# An antibody Fv against an Xre/MbcA/ParS-like antitoxin

The starting design was an antibody Fv set against an antitoxin Xre/MbcA/ParS-like toxin-binding domain-containing protein. All structures and binding effects here were predictions from computer models, with nothing measured.

Target: MNGQPINDQAWAAIRTEFTLPTLQQVRRRLSELMEDPEPVMRQLVRVFIDDGTFCPGFQFLPGGQLHPQVIELFGHALELDIPHNYFTLWMVTPSRALAGDRPVDHLKGDPAPLLRALESYRWR

Starting design: VH: EVQLVESGGGLVQPGGSLRLSCAASGFKFSLFKMHWVRQAPGKGLEWVASIDPKEDKTYYADSVKGRFTISADTSKNTAYLQMNSLRAEDTAVYYCARDEPHVFGPDTIEYWGQGTLVTVSS VL: DIQMTQSPSSLSASVGDRVTITCRASQSIYRYLAWYQQKPGKAPKLLIYSADYLHSGVPSRFSGSRSGTDFTLTISSLQPEDFATYYCQQYYTESYTFGQGTKVEIK

Structure prediction before any mutation:
């Protein structure tokens, strides 16, 4: 993990607002909602906290489908070498590039402002 | 394909009791939370009670606690609302409703039945 | 309980008008806010969940937004089938609460 450690308060805030299930909890729940969870499992946004792998809840739609804009943004974040944990923090952090709004609150409409905000993100 | 059919409404005197039923089909009943939401004539929607059959957890609005009991029979795909000590202000159309499940966290209400009328009057 | 204060209680509008309905939560509910449409004699119909996500099959003229504890439903160009009563509802807690409703009537 490059950059400063993300503190426990940030993860607690995400858990409260969006949930932060473990990877295994997600697999179990998706298996209840669909016949084959593996295509969805392969696309998950994941964060790594201590020895655990977790999935931020803002990526899920009803029925266990993934939010297409979140998955698209994550793909771009990987192309930019942004670590998983910092991408997730970025999603919930107010940004000047979004006039003080959080990326997670802009998931409707034109994706271009979000992509530009992501490209300007200085996580290091 | 999801269907929710309420029954058991009718006229009852204050202090009386009624039991509403919500027959569900088109989904695996044990995986979904069920709700009762009521609407007094000319008034807005008021949530009444919820049950999670998988977790065997129930929740009630303050206005009905101690008087109403929500339950479910998963073998019959049916939710129930037992209403005791009925008052005139309980007069309403009672809707049965089902959540749309999320992976985790709070679920929205997506599917509604047609409603059944309960009238509490002398 | 979390109180949901909806305004206005009613409004009159013409086909083609832009309509805005607001809803305020008495405390933070994050984005766990849904909007419902109800026509007389019918059950409510989910329009928007998670503050601004359109439910399947809902026309794109409907939109939602959030600013803190203030939520807005907008109909960009009112159609004849949109004359109805609209409710907001918080689902952040297990004790769901609805706003009191907004009746949208033909002018």
């Amino acid at each position: 993990m490059n950059g400063q450690p993300i503190n426990d308060q940030a993860w607690a805030a995400i858990r409260t607002e969006f949930t932060l299930p473990t990877l295994q909890q997600v697999r179990r729940r998706l298996s209840e909602l669909m016949e084959d969870p593996e295509p969805v499992m392969r696309q998950l946004v994941r964060v790594f906290i201590d020895d655990g792998t977790f999935c931020p809840g803002f990526q899920f739609l009803p029925g266990g489908q993934l939010h297409p804009q979140v998955i698209e943004l994550f793909g771009h974040a990987l192309e930019l070498d942004i670590p998983h944990n910092y991408f997730t923090l970025w999603m919930v952090t107010p940004s000047r590039a979004l006039a003080g709004d959080r990326p997670v609150d802009h998931l409707k409409g034109d994706p271009a402002p979000l992509l530009r905000a992501l490209e300007s993100y200085r996580w290091r | 394909e999801v269907q929710l059919v309420e029954s058991g409404g009718g006229l009852v005197q204050p202090g009386g009791s009624l039991r509403l039923s919500c027959a569900a089909s088109g989904f695996k009943f044990s995986l979904f939370k069920m709700h009762w939401v009521r609407q007094a004539p000319g008034k807005g929607l008021e949530w009444v009670a919820s049950i999670d059959p998988k977790e065997d957890k129930t929740y009630y609005a303050d206005s009905v606690k101690g008087r109403f009991t929500i339950s479910a029979d998963t073998s019959k795909n049916t939710a129930y609302l037992q209403m005791n000590s009925l008052r005139a202000e309980d007069t309403a159309v009672y809707y049965c409703a089902r959540d749309e499940p999320h992976v985790f966290g709070p679920d929205t209400i997506e599917y509604w039945g047609q409603g059944t009328l309960v009238t509490v009057s002398s | 309980d979390i109180q949901m204060t909806q305004s206005p209680s009613s409004l009159s509008a013409s086909v083609g008008d832009r309509v805005t309905i607001t809803c305020r939560a008495s405390q933070s509910i994050y984005r766990y806010l849904a909007w419902y449409q109800q026509k007389p004699g019918k059950a409510p119909k989910l329009l928007i969940y998670s503050a601004d996500y359109l439910h399947s099959g809902v026309p794109s003229r409907f939109s939602g937004s959030r600013s803190g504890t203030d939520f807005t439903l907008t109909i960009s160009s009112l159609q004849p089938e949109d004359f109805a009563t609209y409710y907001c509802q918080q689902y952040y807690t297990e004790s769901y609460t609805f706003g009191q409703g907004t009746k949208v009537e033909i002018k």

Residues marked HC (heavy chain) or LC (light chain) belong to the binder and are numbered sequentially along each chain; unmarked residues belong to the target.

CDR-H3 lay between the helix carrying R29 and L33 and the loop from F60 to G63, with HC F104 reaching T19 and P21. CDR-L1 covered T16 and E17, while CDR-L2 met H67 and K108. Each variant was built on, and compared with, the best design so far, called the reference.

## The R29 helix and the T16 edge

The first variant combined two HC substitutions, K to R at position 54 and V to L at position 103. HC K54 had formed a salt bridge with E32 near the like-charged R28, and HC V103 had packed against R29, L30 and F60, with a backbone hydrogen bond to R29. The pair was predicted to bind better and became the reference. HC R54 lost the bridge and sat near R29, while HC L103 lost the hydrogen bond but extended its packing to G64. Fuller packing by leucine was a plausible cause, though neither substitution was tested alone.

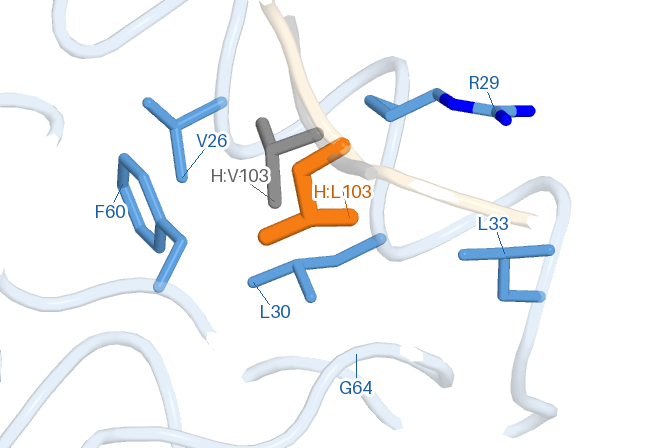
HC V to L at position 103 among R29, L30, F60 and G64, with the old side chain gray, the new one orange and target residues blue. Here and below, any dashes link polar atoms that lie close in one sampled model; only those that persist from model to model count as bonds in the text.

In CDR-L3, Y to R at position 92 replaced an LC tyrosine that only grazed T16. The modelled interface improved, and the substitution was kept. LC R92 hydrogen-bonded to the T16 backbone, suggesting that its long, flexible side chain could reach an acceptor the ring had left unused.

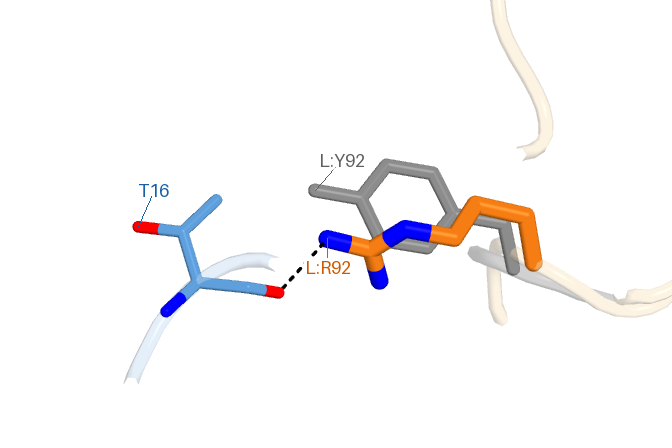
LC Y to R at position 92, beside T16.

HC L to F at position 31 was then paired with LC Y to F at position 32. The leucine had rested on E32, and the tyrosine had hydrogen-bonded to the E17 backbone. Predicted binding was far worse, and no reliable pose emerged. Phenylalanine lacks the hydroxyl that tyrosine can offer to a backbone, but the two substitutions could not be judged separately.

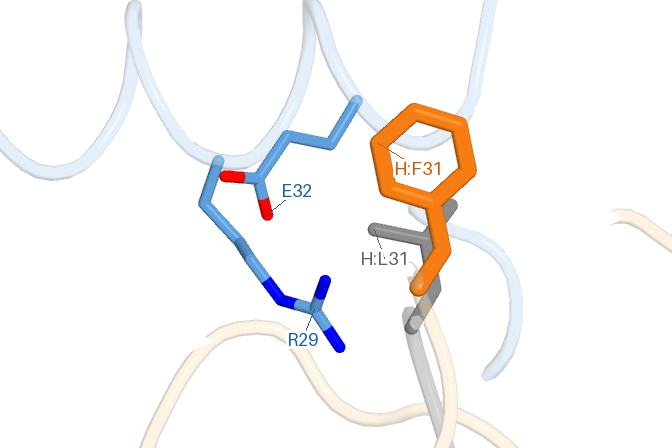
HC L to F at position 31, near R29 and E32.

## The CDR-H3 tip and the light-chain rim

HC H102, which packed against P62, was the site of H to M at position 102. The modelled interface deteriorated sharply. Methionine touched both L61 and P62, so lost packing did not explain the result; the position may have needed a polar group.

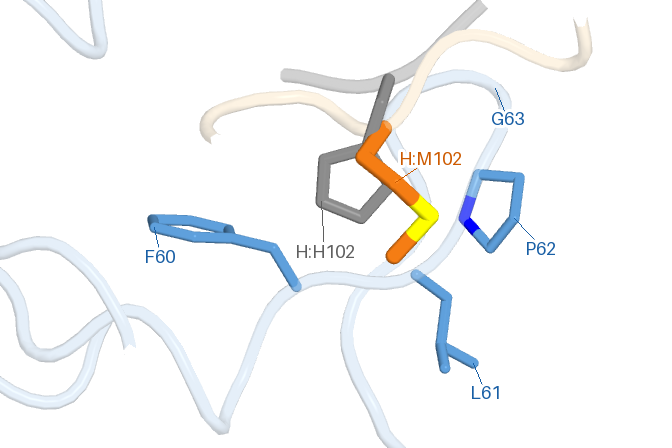
HC H to M at position 102, beside the loop from F60 to G63.

Another variant joined H to I at position 102 with L to F at position 103, both in the HC. The histidine had lain on P62, and the leucine against R29, L30, F60 and G64. This design was predicted to bind worse. Isoleucine still met P62 and phenylalanine added L33, so the contacts gave no clear cause, although position 102 had again lost its polarity.

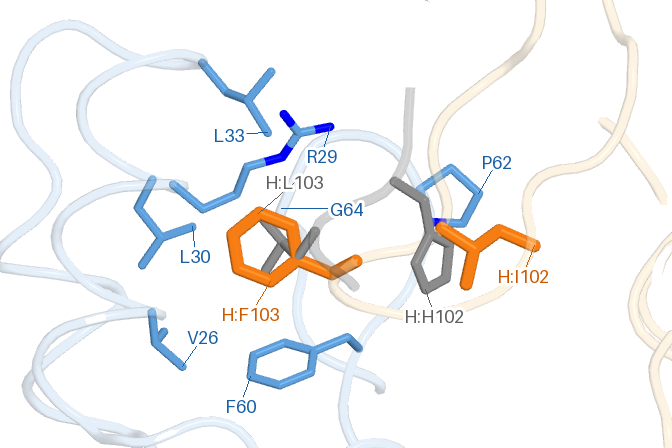
HC H to I at position 102 and L to F at position 103, with R29, L30, L33, F60 and P62.

The ring of HC F104 spread across T19, P21, Q25, V26, R29 and F60. With F to P at position 104, predicted binding became much worse, and the complex could not be modelled with confidence. Proline restricts the backbone and has no amide hydrogen, so it may have distorted the loop.

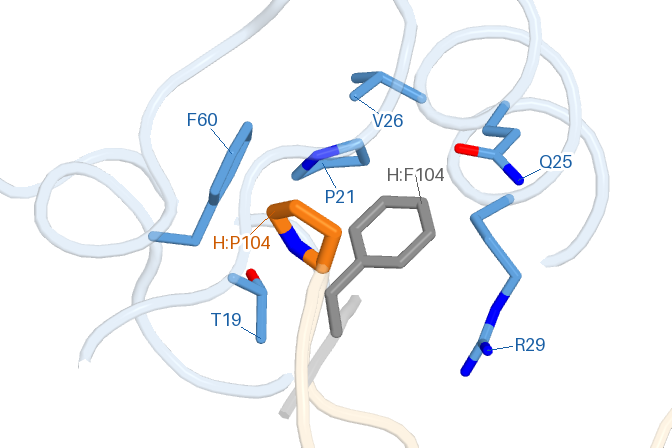
HC F to P at position 104, among T19, P21, V26, R29 and F60.

In the LC, R to K at position 31 altered a residue that, in this reference, made only marginal contact with D105. The variant was predicted to bind far worse and had no dependable pose. So faint a contact did not account for such a loss, particularly with the charge preserved.

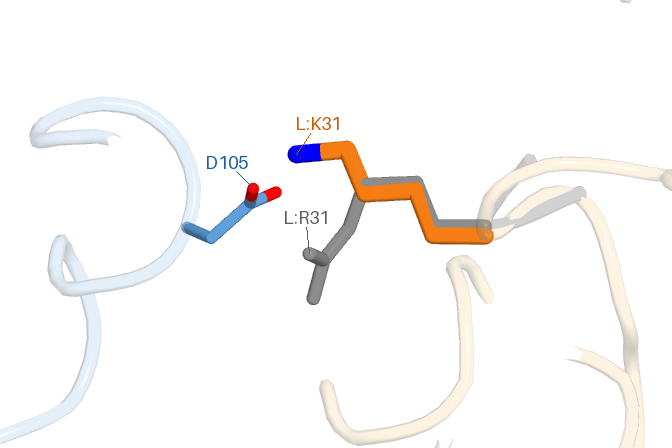
LC R to K at position 31 near D105, with the variant laid onto the earlier design's pose.

H to E at position 102 put an acid in place of the HC histidine lying on P62. A large deterioration of the modelled interface followed, leaving the binder's placement uncertain. A carboxylate may have been costly to shield from water against this largely nonpolar loop.

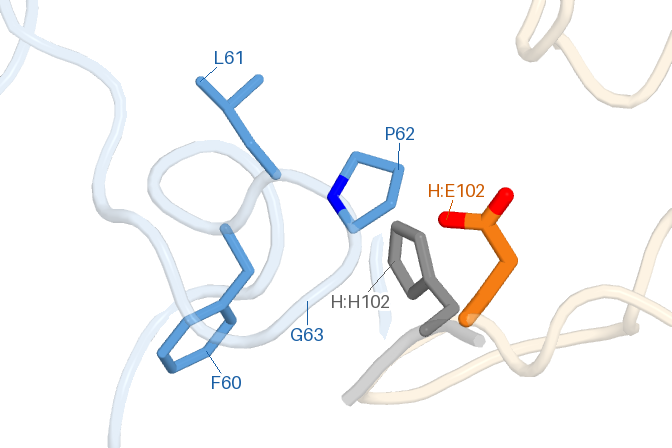
HC H to E at position 102, beside F60, L61, P62 and G63.

LC Y53 hydrogen-bonded to H67 and packed against K108 before Y to W at position 53 enlarged its ring. Binding was predicted to be much worse. Tryptophan lay against L61, H67 and K108 but made no hydrogen bond, which suggested that packing could not replace a well-placed hydroxyl.

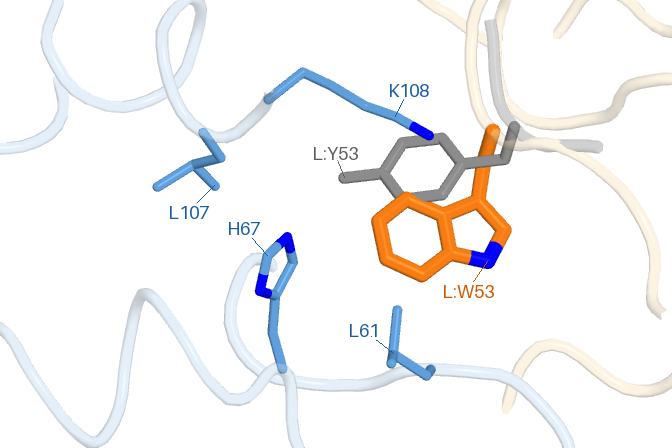
LC Y to W at position 53, among L61, H67, L107 and K108.

HC F to T at position 104 removed the ring spanning T19, P21, Q25, V26, R29 and F60. The modelled interface held about level, and the reference was retained. Threonine packed against T19 and P21 and hydrogen-bonded to T19, while HC P101 picked up L33 and HC L103 picked up V26. These gains may have offset the smaller side chain.

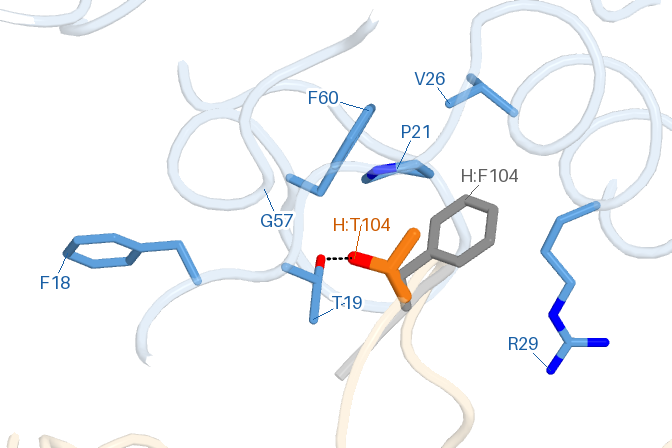
HC F to T at position 104, with T19, P21, V26, R29 and F60.

## Around L33 and P62

HC P101 shared a backbone-to-backbone hydrogen bond with G63. The variant carrying P to L at position 101 was predicted to bind better and took over as the reference. Leucine preserved that bond and packed against L33, probably helping by covering nonpolar surface on the helix.

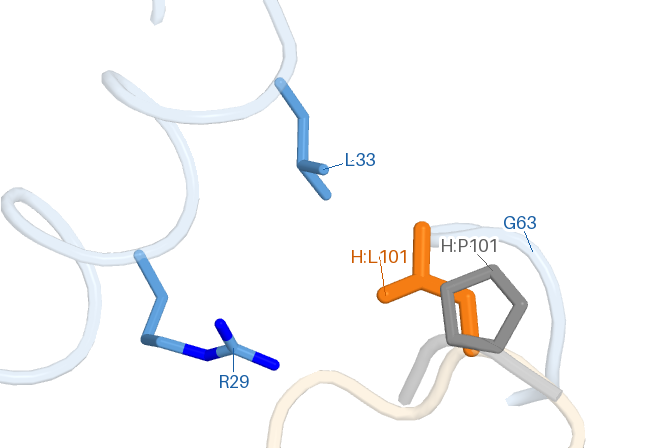
HC P to L at position 101, near R29, L33 and G63.

Nearby, HC L31 now only brushed E32 and L33. L to W at position 31 left predicted binding essentially unchanged and was not adopted. Tryptophan settled against L33, so this edge apparently had room for a large ring but little reward for one.

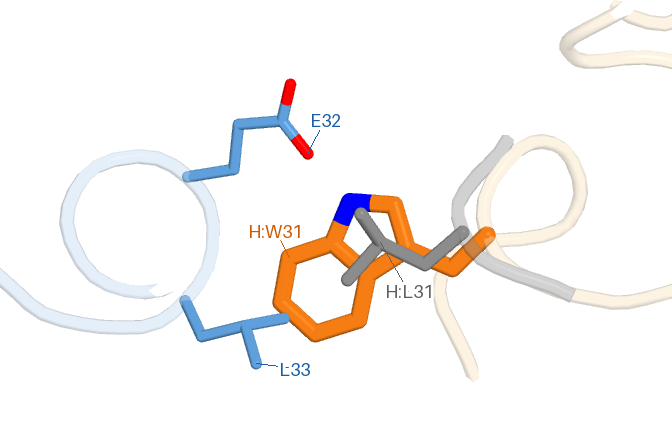
HC L to W at position 31, beside E32 and L33.

HC E to M at position 100 came together with LC R to S at position 31. The glutamate had packed against P62, and in this reference the arginine formed a salt bridge with D105. The modelled interface improved, and both were carried forward. Methionine stayed on P62, serine made no consistent contact, and HC F104 gained packing on T19. An uncharged chain plausibly suited the proline ring better, although the credit could not be divided. The D105 bridge was dispensable in this combination.

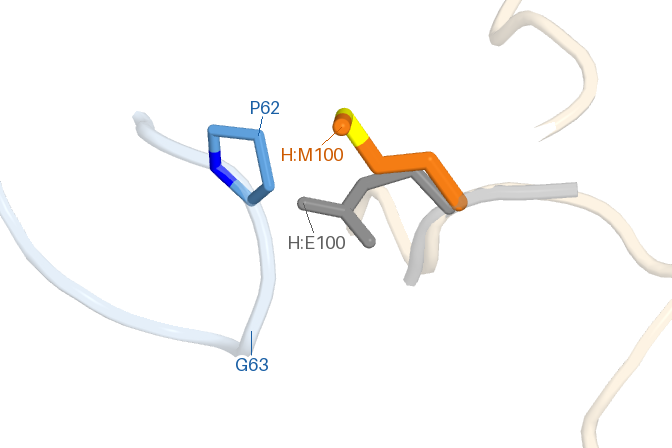
HC E to M at position 100, beside P62 and G63.

## The F60 loop and its flanks

HC H to E at position 102 was next combined with HC F to V at position 104. The histidine had packed against L61 and P62, with a backbone hydrogen bond to R29, and the phenylalanine had covered its broad patch around P21 and V26. The combination was predicted to bind worse. Glutamate retained only P62, and valine only P21 and F60. Either the added charge or the reduced packing could have been responsible.

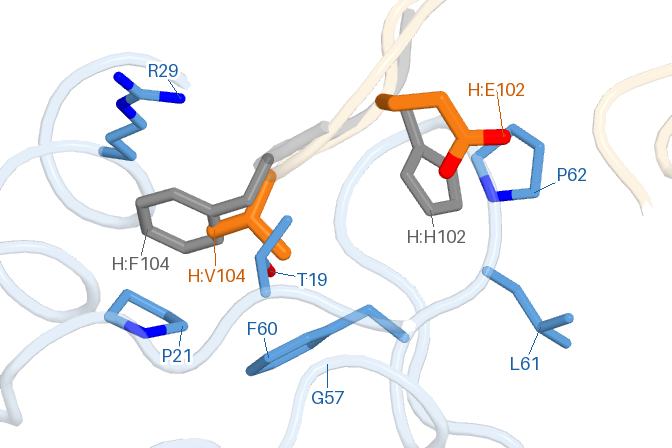
HC H to E at position 102 and F to V at position 104, with P21, R29, F60, L61 and P62.

Two LC tyrosines were exchanged together, Y to R at position 32 and Y to E at position 53. The former had hydrogen-bonded to the E17 backbone; the latter had hydrogen-bonded to H67 and leaned on K108. The modelled interface deteriorated greatly. Arginine maintained the E17 bond, and new salt bridges joined LC E53 to K108 and HC E55 to R29. However, the H67 bond disappeared, and CDR-H3 lost contacts with R29, L30 and P62. The new charge pairs apparently could not compensate.

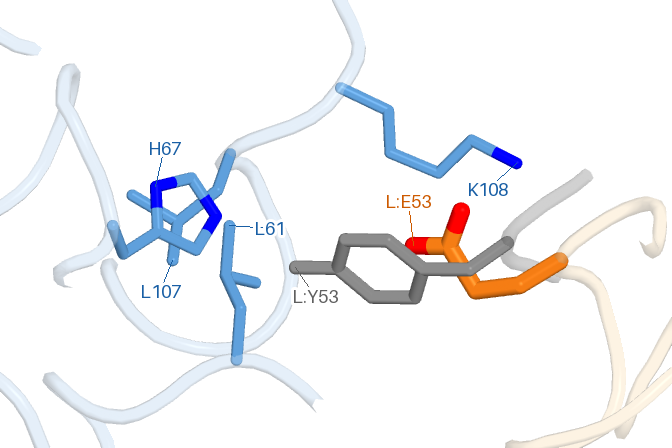
LC Y to E at position 53, among L61, H67, L107 and K108.

HC H to Q at position 102 again replaced the histidine that lay on L61 and P62 and bonded through its backbone to R29. Predicted binding was better, making this the new reference. Glutamine gave up those contacts and hydrogen-bonded to the F60 backbone. HC L103 shifted from L30 and F60 to L33, HC L101 added packing on G63, and HC F104 left T19. A neutral amide probably suited the loop by bonding to its backbone without burying a charge, which methionine, isoleucine and glutamate could not do.

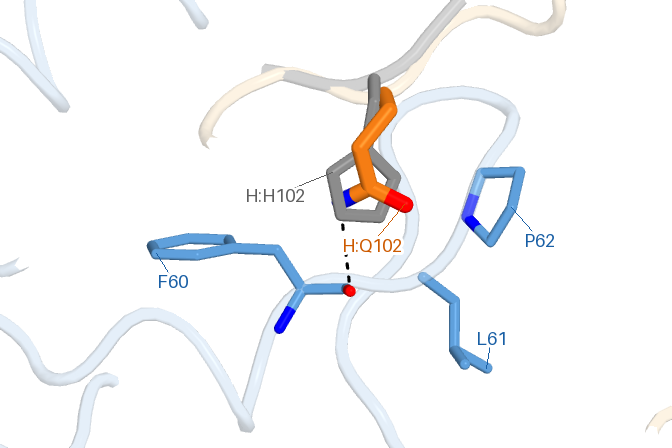
HC H to Q at position 102, beside F60, L61 and P62.

Two HC leucines were made polar, L to N at position 31 and L to T at position 101. The former had packed against E32 and L33, the latter against L33 and G63 while bonding backbone to backbone with G63. This variant was predicted to bind worse and was set aside. Asparagine hydrogen-bonded to the E32 backbone, and threonine added a bond to the G63 backbone, but neither covered L33. HC L103 regained L30 and F60, and HC Q102 traded its F60 bond for a backbone bond to R29, while LC R92 lost T16. Uncovering L33 may have contributed, alongside these wider shifts.

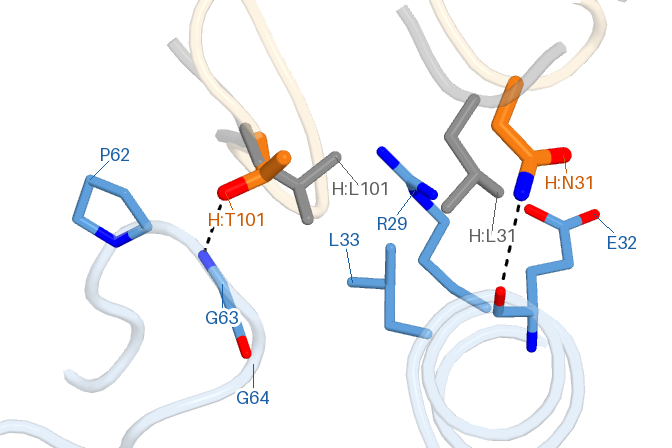
HC L to N at position 31 and L to T at position 101, with E32, L33 and G63.

## What the predictions favored

The best design carried HC R54, M100, L101, Q102 and L103, with LC S31 and R92. It was predicted to bind far better than the start, and its interface was modelled with confidence.

Final design: VH: EVQLVESGGGLVQPGGSLRLSCAASGFKFSLFKMHWVRQAPGKGLEWVASIDPREDKTYYADSVKGRFTISADTSKNTAYLQMNSLRAEDTAVYYCARDMLQLFGPDTIEYWGQGTLVTVSS VL: DIQMTQSPSSLSASVGDRVTITCRASQSIYSYLAWYQQKPGKAPKLLIYSADYLHSGVPSRFSGSRSGTDFTLTISSLQPEDFATYYCQQYRTESYTFGQGTKVEIK

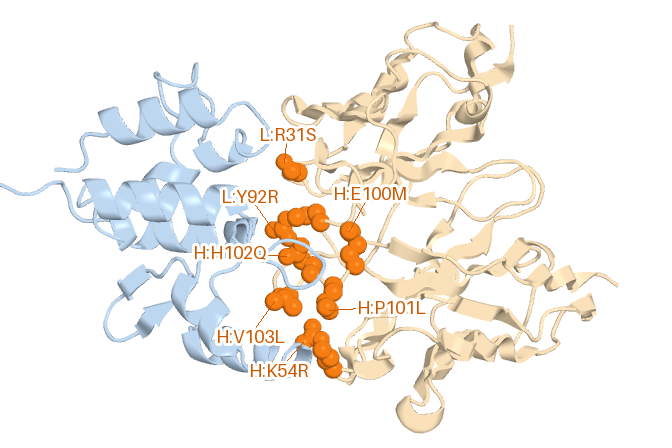
The whole final complex, with the target pale blue, the binder pale orange and side chains that differ from the start as orange spheres.

CDR-H3 carried the core of the interface. The predictions favored leucine at HC 101 against L33, with its backbone bonded to G63, and a neutral polar side chain at HC 102, ideally glutamine reaching the F60 backbone. Leucine at HC 103 and methionine at HC 100 also fitted, though each arrived with another substitution. HC 104 accepted either a broadly packing phenylalanine or a threonine bonded to T19.

Around that core, the predictions favored LC hydrogen bonds: tyrosine at 53 to H67, tyrosine at 32 to the E17 backbone, and arginine at 92 to the T16 backbone. They disfavored acidic or nonpolar residues at HC 102, proline at HC 104, lysine at LC 31, tryptophan at LC 53, and polar replacements of both HC 31 and 101 beside L33. Salt bridges were a poor guide, since designs improved while losing them and deteriorated while gaining them.